User: What surface does this minibinder cover on the cyclophilin-like domain-containing protein from Ramlibacter albus?

Target: MKIVIEIDGKPIAATLDDTTMGREFAAMLPLTLTLTDYGNMEKVAELPRKLAPRDAPRGADPDIGDIAYYPAWGKVRIFYKDLGYLDGLVKLGSIDASIAPLQVPGPLRVVIKRLEPAR

Starting binder: MSVEEAKEISRTIIETSEILIDIVDGMIFEIQEKSGIEDEEAMKILKKLKILAVKLHFAKWKAEILLEDLSQ

Predicted structure:
């Protein structure tokens, strides 16, 4: 599914994976979130409601530009540095454009929404 | 192992993980404020601390689920 992350009205193209968790995240859109830096490697935000399954997922090794959810922490995460394999991480999708706008230090207010297909 | 022993182990993991998460997050935020994304030495330390934080959150979460299941 194609989505857009708008930072100060400037769109960044992204794609959500066709997975159960990816579809659950898509069902929450549109979202207005404040992304903040965690460890200078990712932007994070709490979702308005948990996507956590009762059972822990296996994990993932996120690439730069990946969008993921961490049930144990209850936060969506967008990685701009390589971190390695993380237990319990669920990949939701990835950024399709430059990651540079997300590397700007400090809080970023974003709107995440579905990209409407052309008519 | 008895149910009560398993509950005690789960509570210990939760409590220990919470203390360690607070310590690790404090270290992450201090280093993050003092460095930029181009500071390679800081990024090496931050990577280790973030991996540790993930493992602590994961251990805490699994222990919470087990404690809830044992308490039914």

Advisor: Its two helices and connecting loop cover mostly strands and loops, including the target's D37 to E42, Y70 to W73 and R77 to D87. All structures here are computed, and each change in binding reflects a model's rating of the interface, not a measurement.

User: What does V54Y do? The binder's V54, in the second helix, touches target Y70 and L86.

Advisor: It is predicted to be helpful, and this mutant becomes the parent sequence. Tyrosine keeps those contacts, reaches target W73 and L83, and hydrogen-bonds to target E42 and R77. A ring with a polar tip probably suits this partly greasy, partly charged site.

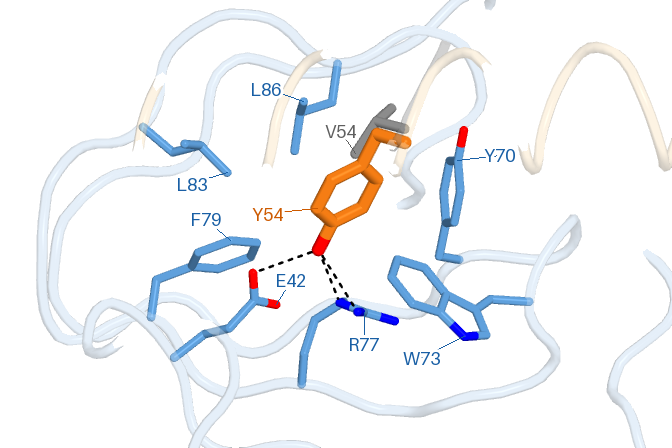
V54Y (old side chain gray, new orange) among target residues in blue, including E42, Y70, W73 and R77. Here and below, any dashes link polar atoms that lie close in one sampled model; some don't hold up in repeat predictions, and the text doesn't count them.

User: And K47Y+F58G? In the same helix, K47 lies against target M41 and L83, and F58 against target D87 and G88.

Advisor: The mutant ranks lower and is dropped. Y47 keeps both neighbors and bonds to the target's L83 backbone. G58 gains a backbone bond to target Y70, but glycine has no side chain to pack and may weaken the helix.

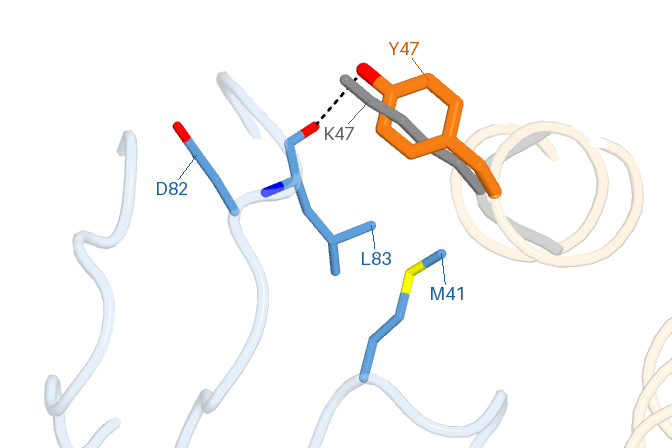
K47Y with target M41, D82 and L83.

User: What about L46Q+Y54V? L46 touches target G39, and Y54 holds its bonds to target E42 and R77.

Advisor: This pair is predicted to be harmful. Q46 still touches G39, while valine gives up both bonds and the packing on target W73, the likelier cause.

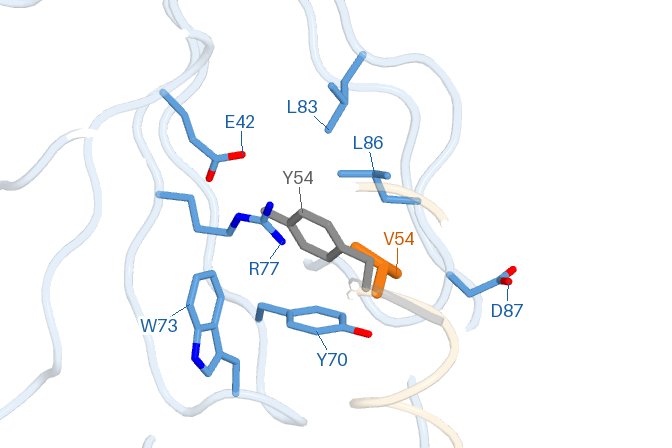
Y54V with target E42, Y70, W73 and R77.

User: How does K47V+W61L fare? K47 meets target M41 and L83, and W61, farther along the helix, covers target P71 and A72.

Advisor: It ranks below the parent sequence. V47 retains only target M41, and L61 only target A72. Reduced coverage may explain it, though either mutation could be responsible.

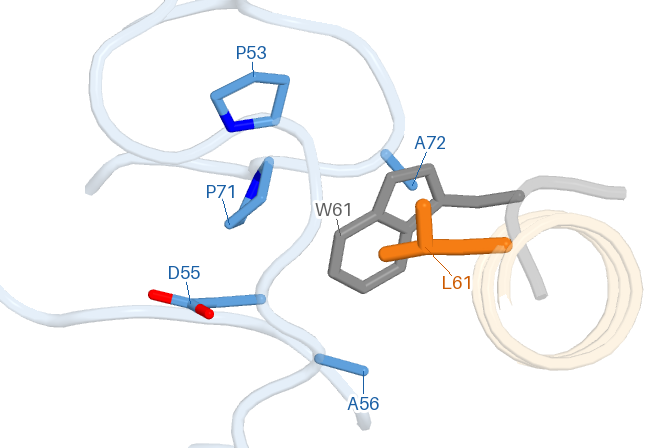
W61L near target P71 and A72.

User: And F58L+K60R? F58 rests on target D87 and G88, while K60 has no lasting contact.

Advisor: The mutant ranks higher, so both mutations enter the parent sequence. L58 stays on target D87, and R60 hydrogen-bonds to the target's A72 backbone. Arginine's reach and multiple donors may provide the gain, but neither mutation appears alone.

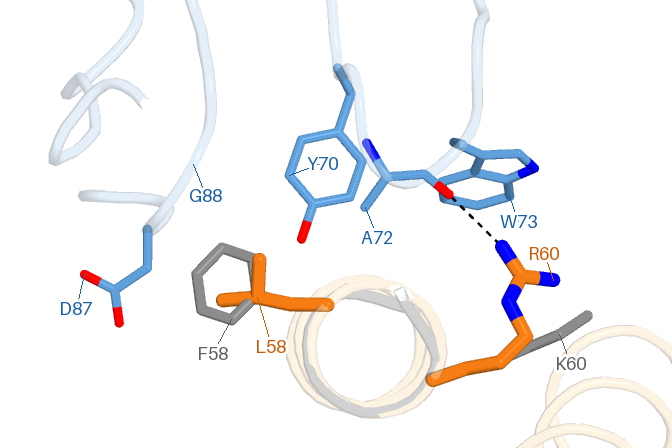
F58L+K60R with target Y70, A72, W73 and D87.

User: What happens with I28L+Q32L? In the first helix, I28 touches target Y38, and Q32 hydrogen-bonds to the target backbone at D37 and G39.

Advisor: The pair is predicted to be very harmful. Neither leucine holds a contact, and the binder's loop lets go of target N40. Leucine cannot replace glutamine's side-chain bonds, which plausibly anchor this end.

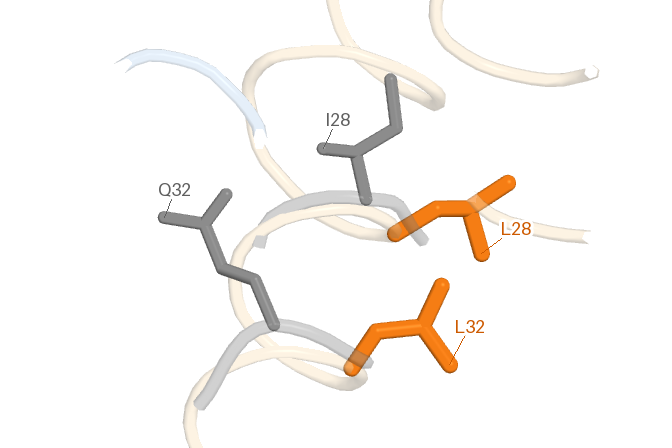
I28L+Q32L, with the old binder overlaid on the new pose and no target residue near enough to draw.

User: What of I28S+K50R? I28 sits on target Y38. K50, in the second helix, bonds to that residue's backbone, pairs with target E42 and touches target G39, M41 and L83.

Advisor: This ranks far lower. S28 hardly reaches Y38, while R50 keeps the salt bridge but loses the backbone bond and G39. Weaker contact around target Y38 may be the cost, from either mutation.

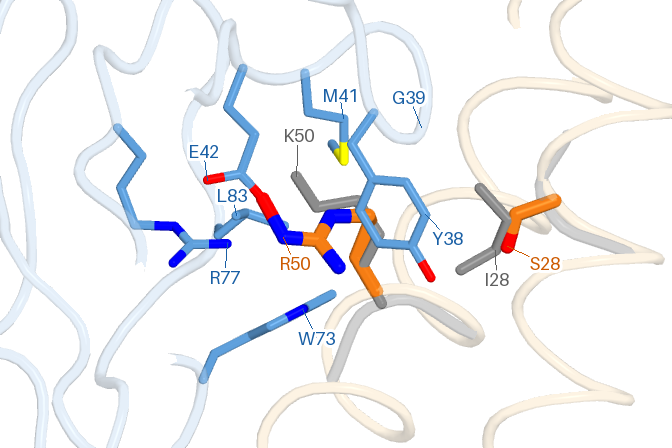
I28S+K50R with target Y38, G39, M41 and E42.

User: And I37Y+L58M? The binder's loop residue I37 touches target N40 and K81, and L58 touches target D87.

Advisor: Together they are predicted to be harmful. Y37 adds target Y80 and P105, M58 shifts to target Y70 and A72, and binder S35 loses its bond to target N40. These contacts offer no clear explanation.

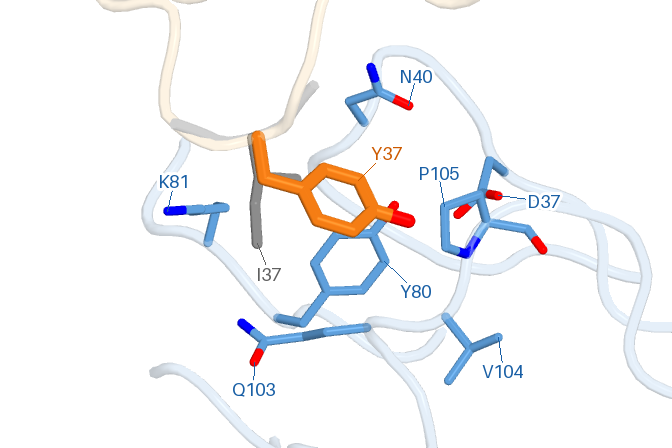
I37Y with target N40, Y80, K81 and P105.

User: How about K50V+W61Y? K50 has its salt bridge to target E42 and backbone bond to target Y38, and W61 lies over target P71 and A72.

Advisor: This mutant ranks far higher and becomes the parent sequence. V50 gives up both polar links but packs against target Y38 and L83, Y61 keeps P71 and A72, and binder A53 now meets target Y38 and W73. A compact nonpolar side chain may let the helix settle better, although the credit could also belong to Y61.

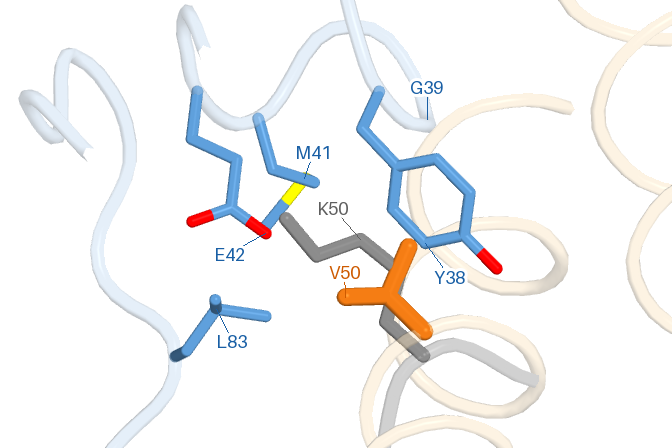
K50V with target Y38, M41, E42 and L83.

User: What does K47Q do? K47 touches target M41 and L83, and now bonds to the target's D82 backbone.

Advisor: It is predicted to be harmless, ranking about level, and the parent sequence keeps lysine. Glutamine preserves M41 and the D82 bond, so neither the positive charge nor this contact with L83 seems essential.

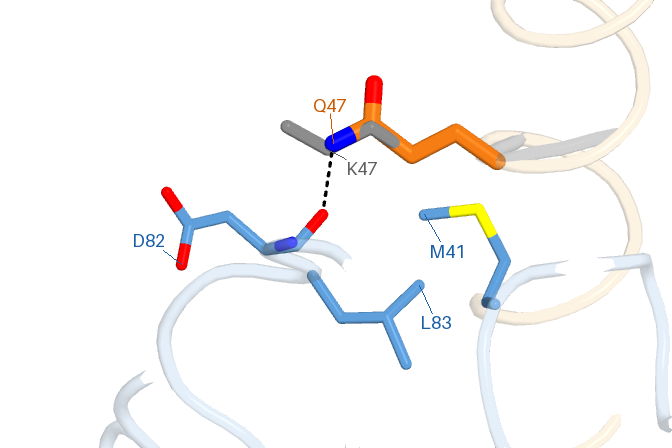
K47Q with target M41, D82 and L83.

User: And Q32Y+H57Y? Q32 bonds to the backbone of target D37 and G39. H57, in the second helix, touches target A72 and bonds to target W73.

Advisor: The ranking falls sharply. Y57 keeps W73 but loses A72. Y32 bonds to target D37 without reproducing the backbone bonds, and binder F29 leaves target Y38. This again suggests that glutamine anchors the first helix, though Y57 may contribute.

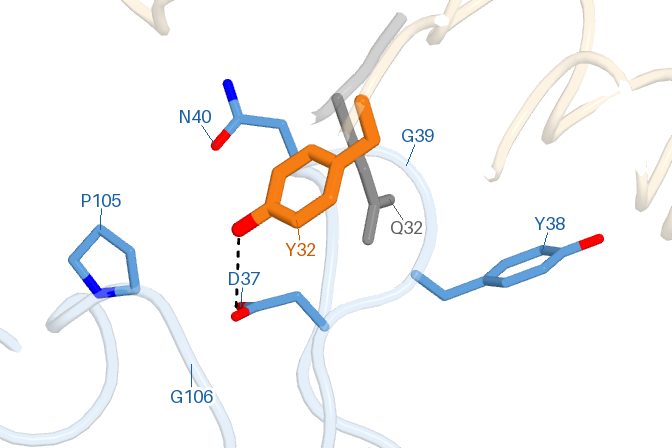
Q32Y with target D37, Y38, G39 and N40.

User: What about I37S+A53F? I37 now touches target K81 and Q103, and A53 sits against target Y38 and W73.

Advisor: These are predicted to be very harmful. S37 has no lasting contact. F53 keeps both aromatic neighbors, but binder D25 and F29 lose their packing on target Y38. The ring may crowd that spot, or serine may loosen the loop.

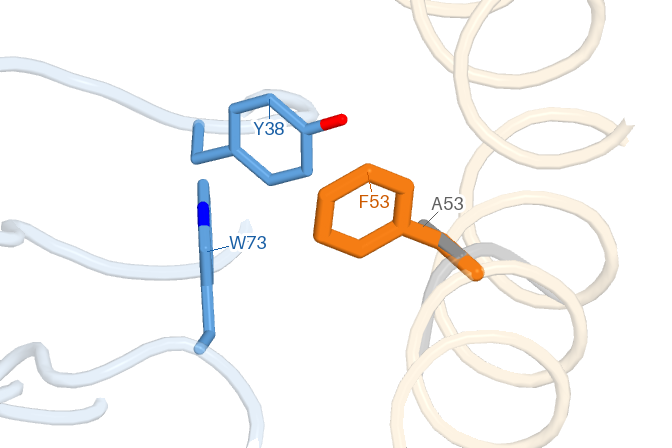
A53F with target Y38 and W73.

User: How does K47P+Y61I fare? K47 contacts target M41, D82 and L83, and Y61 covers target P71 and A72.

Advisor: It ranks lower. P47 keeps only M41, and I61 only A72. Proline probably strains the helix, and isoleucine, like leucine earlier, misses the target proline that both aromatic residues reach.

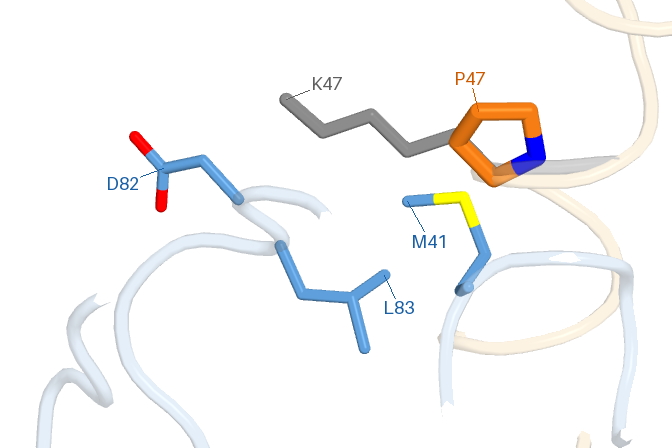
K47P with target M41, D82 and L83.

User: And S35Y? The loop residue S35 only grazes target N40.

Advisor: The prediction is that it is harmless, with no real gain, so serine stays. Y35 bonds to N40 through its backbone, which suggests the side chain matters little.

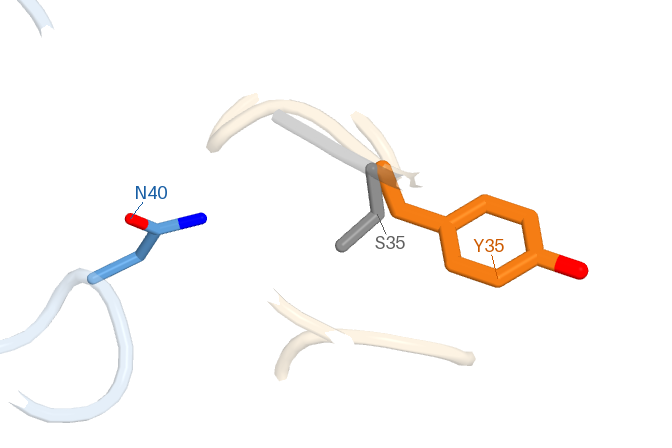
S35Y with target N40.

User: What of S35N+Y54L? S35 is barely in contact, whereas Y54 packs broadly and bonds to target E42 and R77.

Advisor: The mutant ranks below the parent sequence. N35 makes a backbone bond to target N40. L54 retains most of the packing but neither side-chain bond, and binder A53 leaves target Y38 and W73. Since position 35 tolerates tyrosine, the loss of Y54 is the likelier cause.

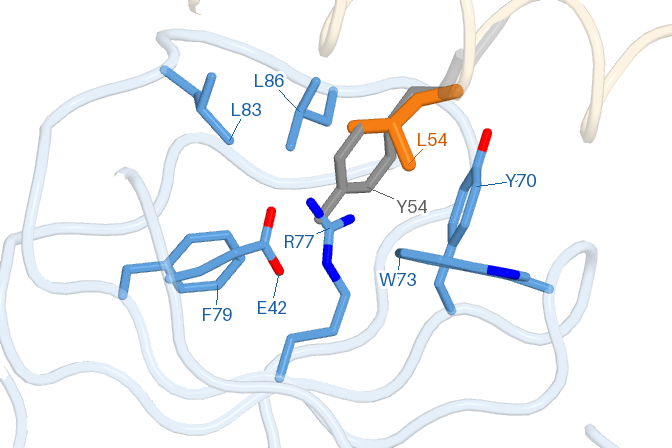
Y54L with target E42, Y70, W73 and R77.

User: And M43W+H57V? M43, early in the second helix, touches target N40, M41 and K81. H57 touches target A72 and bonds to target W73.

Advisor: This pair is predicted to be harmful. W43 loses N40. V57 adds packing on target Y70 but cannot make the W73 bond, and binder R60 loses its bond to target A72. Those missing bonds may explain the drop, though tryptophan's bulk could too.

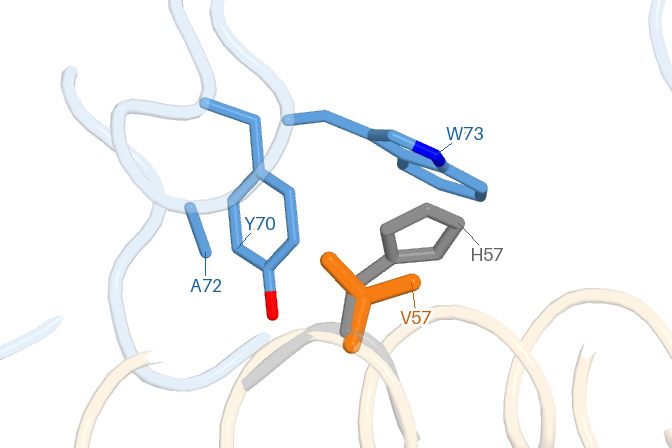
H57V with target Y70, A72 and W73.

User: Which design comes out best?

Advisor: The one carrying K50V+V54Y+F58L+K60R+W61Y. It ranks far above the start, and its interface is predicted with confidence.

Final binder: MSVEEAKEISRTIIETSEILIDIVDGMIFEIQEKSGIEDEEAMKILKKLVILAYKLHLARYKAEILLEDLSQ

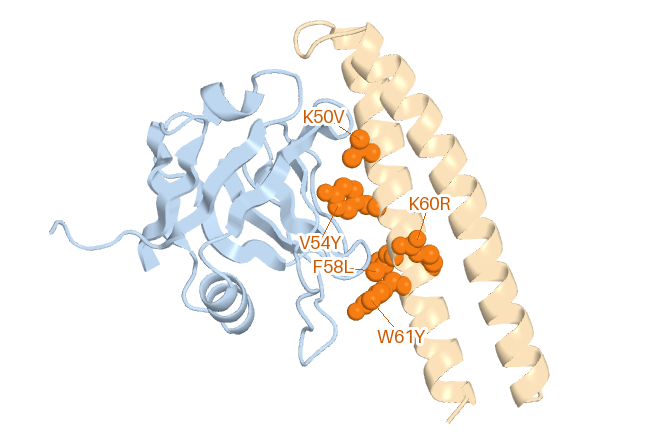
The final complex, target pale blue and binder pale orange, with side chains that differ from the start as orange spheres.

User: So what does this target want from a binder?

Advisor: The predictions most clearly favor tyrosine at binder position 54, packing on target Y70 and W73 while bonding to target E42 and R77. The other preferences come mostly from paired mutations and are less certain.

Around target Y38, they favor the binder's I28, supported by D25 and F29, and small nonpolar residues at 50 and 53. Binder Q32 bonds to the neighboring target backbone, while I37 and M43 cover target K81. Along target P71 to W73, they favor an aromatic residue at binder 61 and hydrogen-bonding side chains such as H57 and R60, with L58 nearby on target D87. Binder 47 accepts lysine or glutamine, and 35 accepts serine or tyrosine.

The predictions argue against replacing the binder's I28 or Q32, adding bulk at 53, putting aliphatic residues at 54 or 61, and placing glycine or proline within the second helix.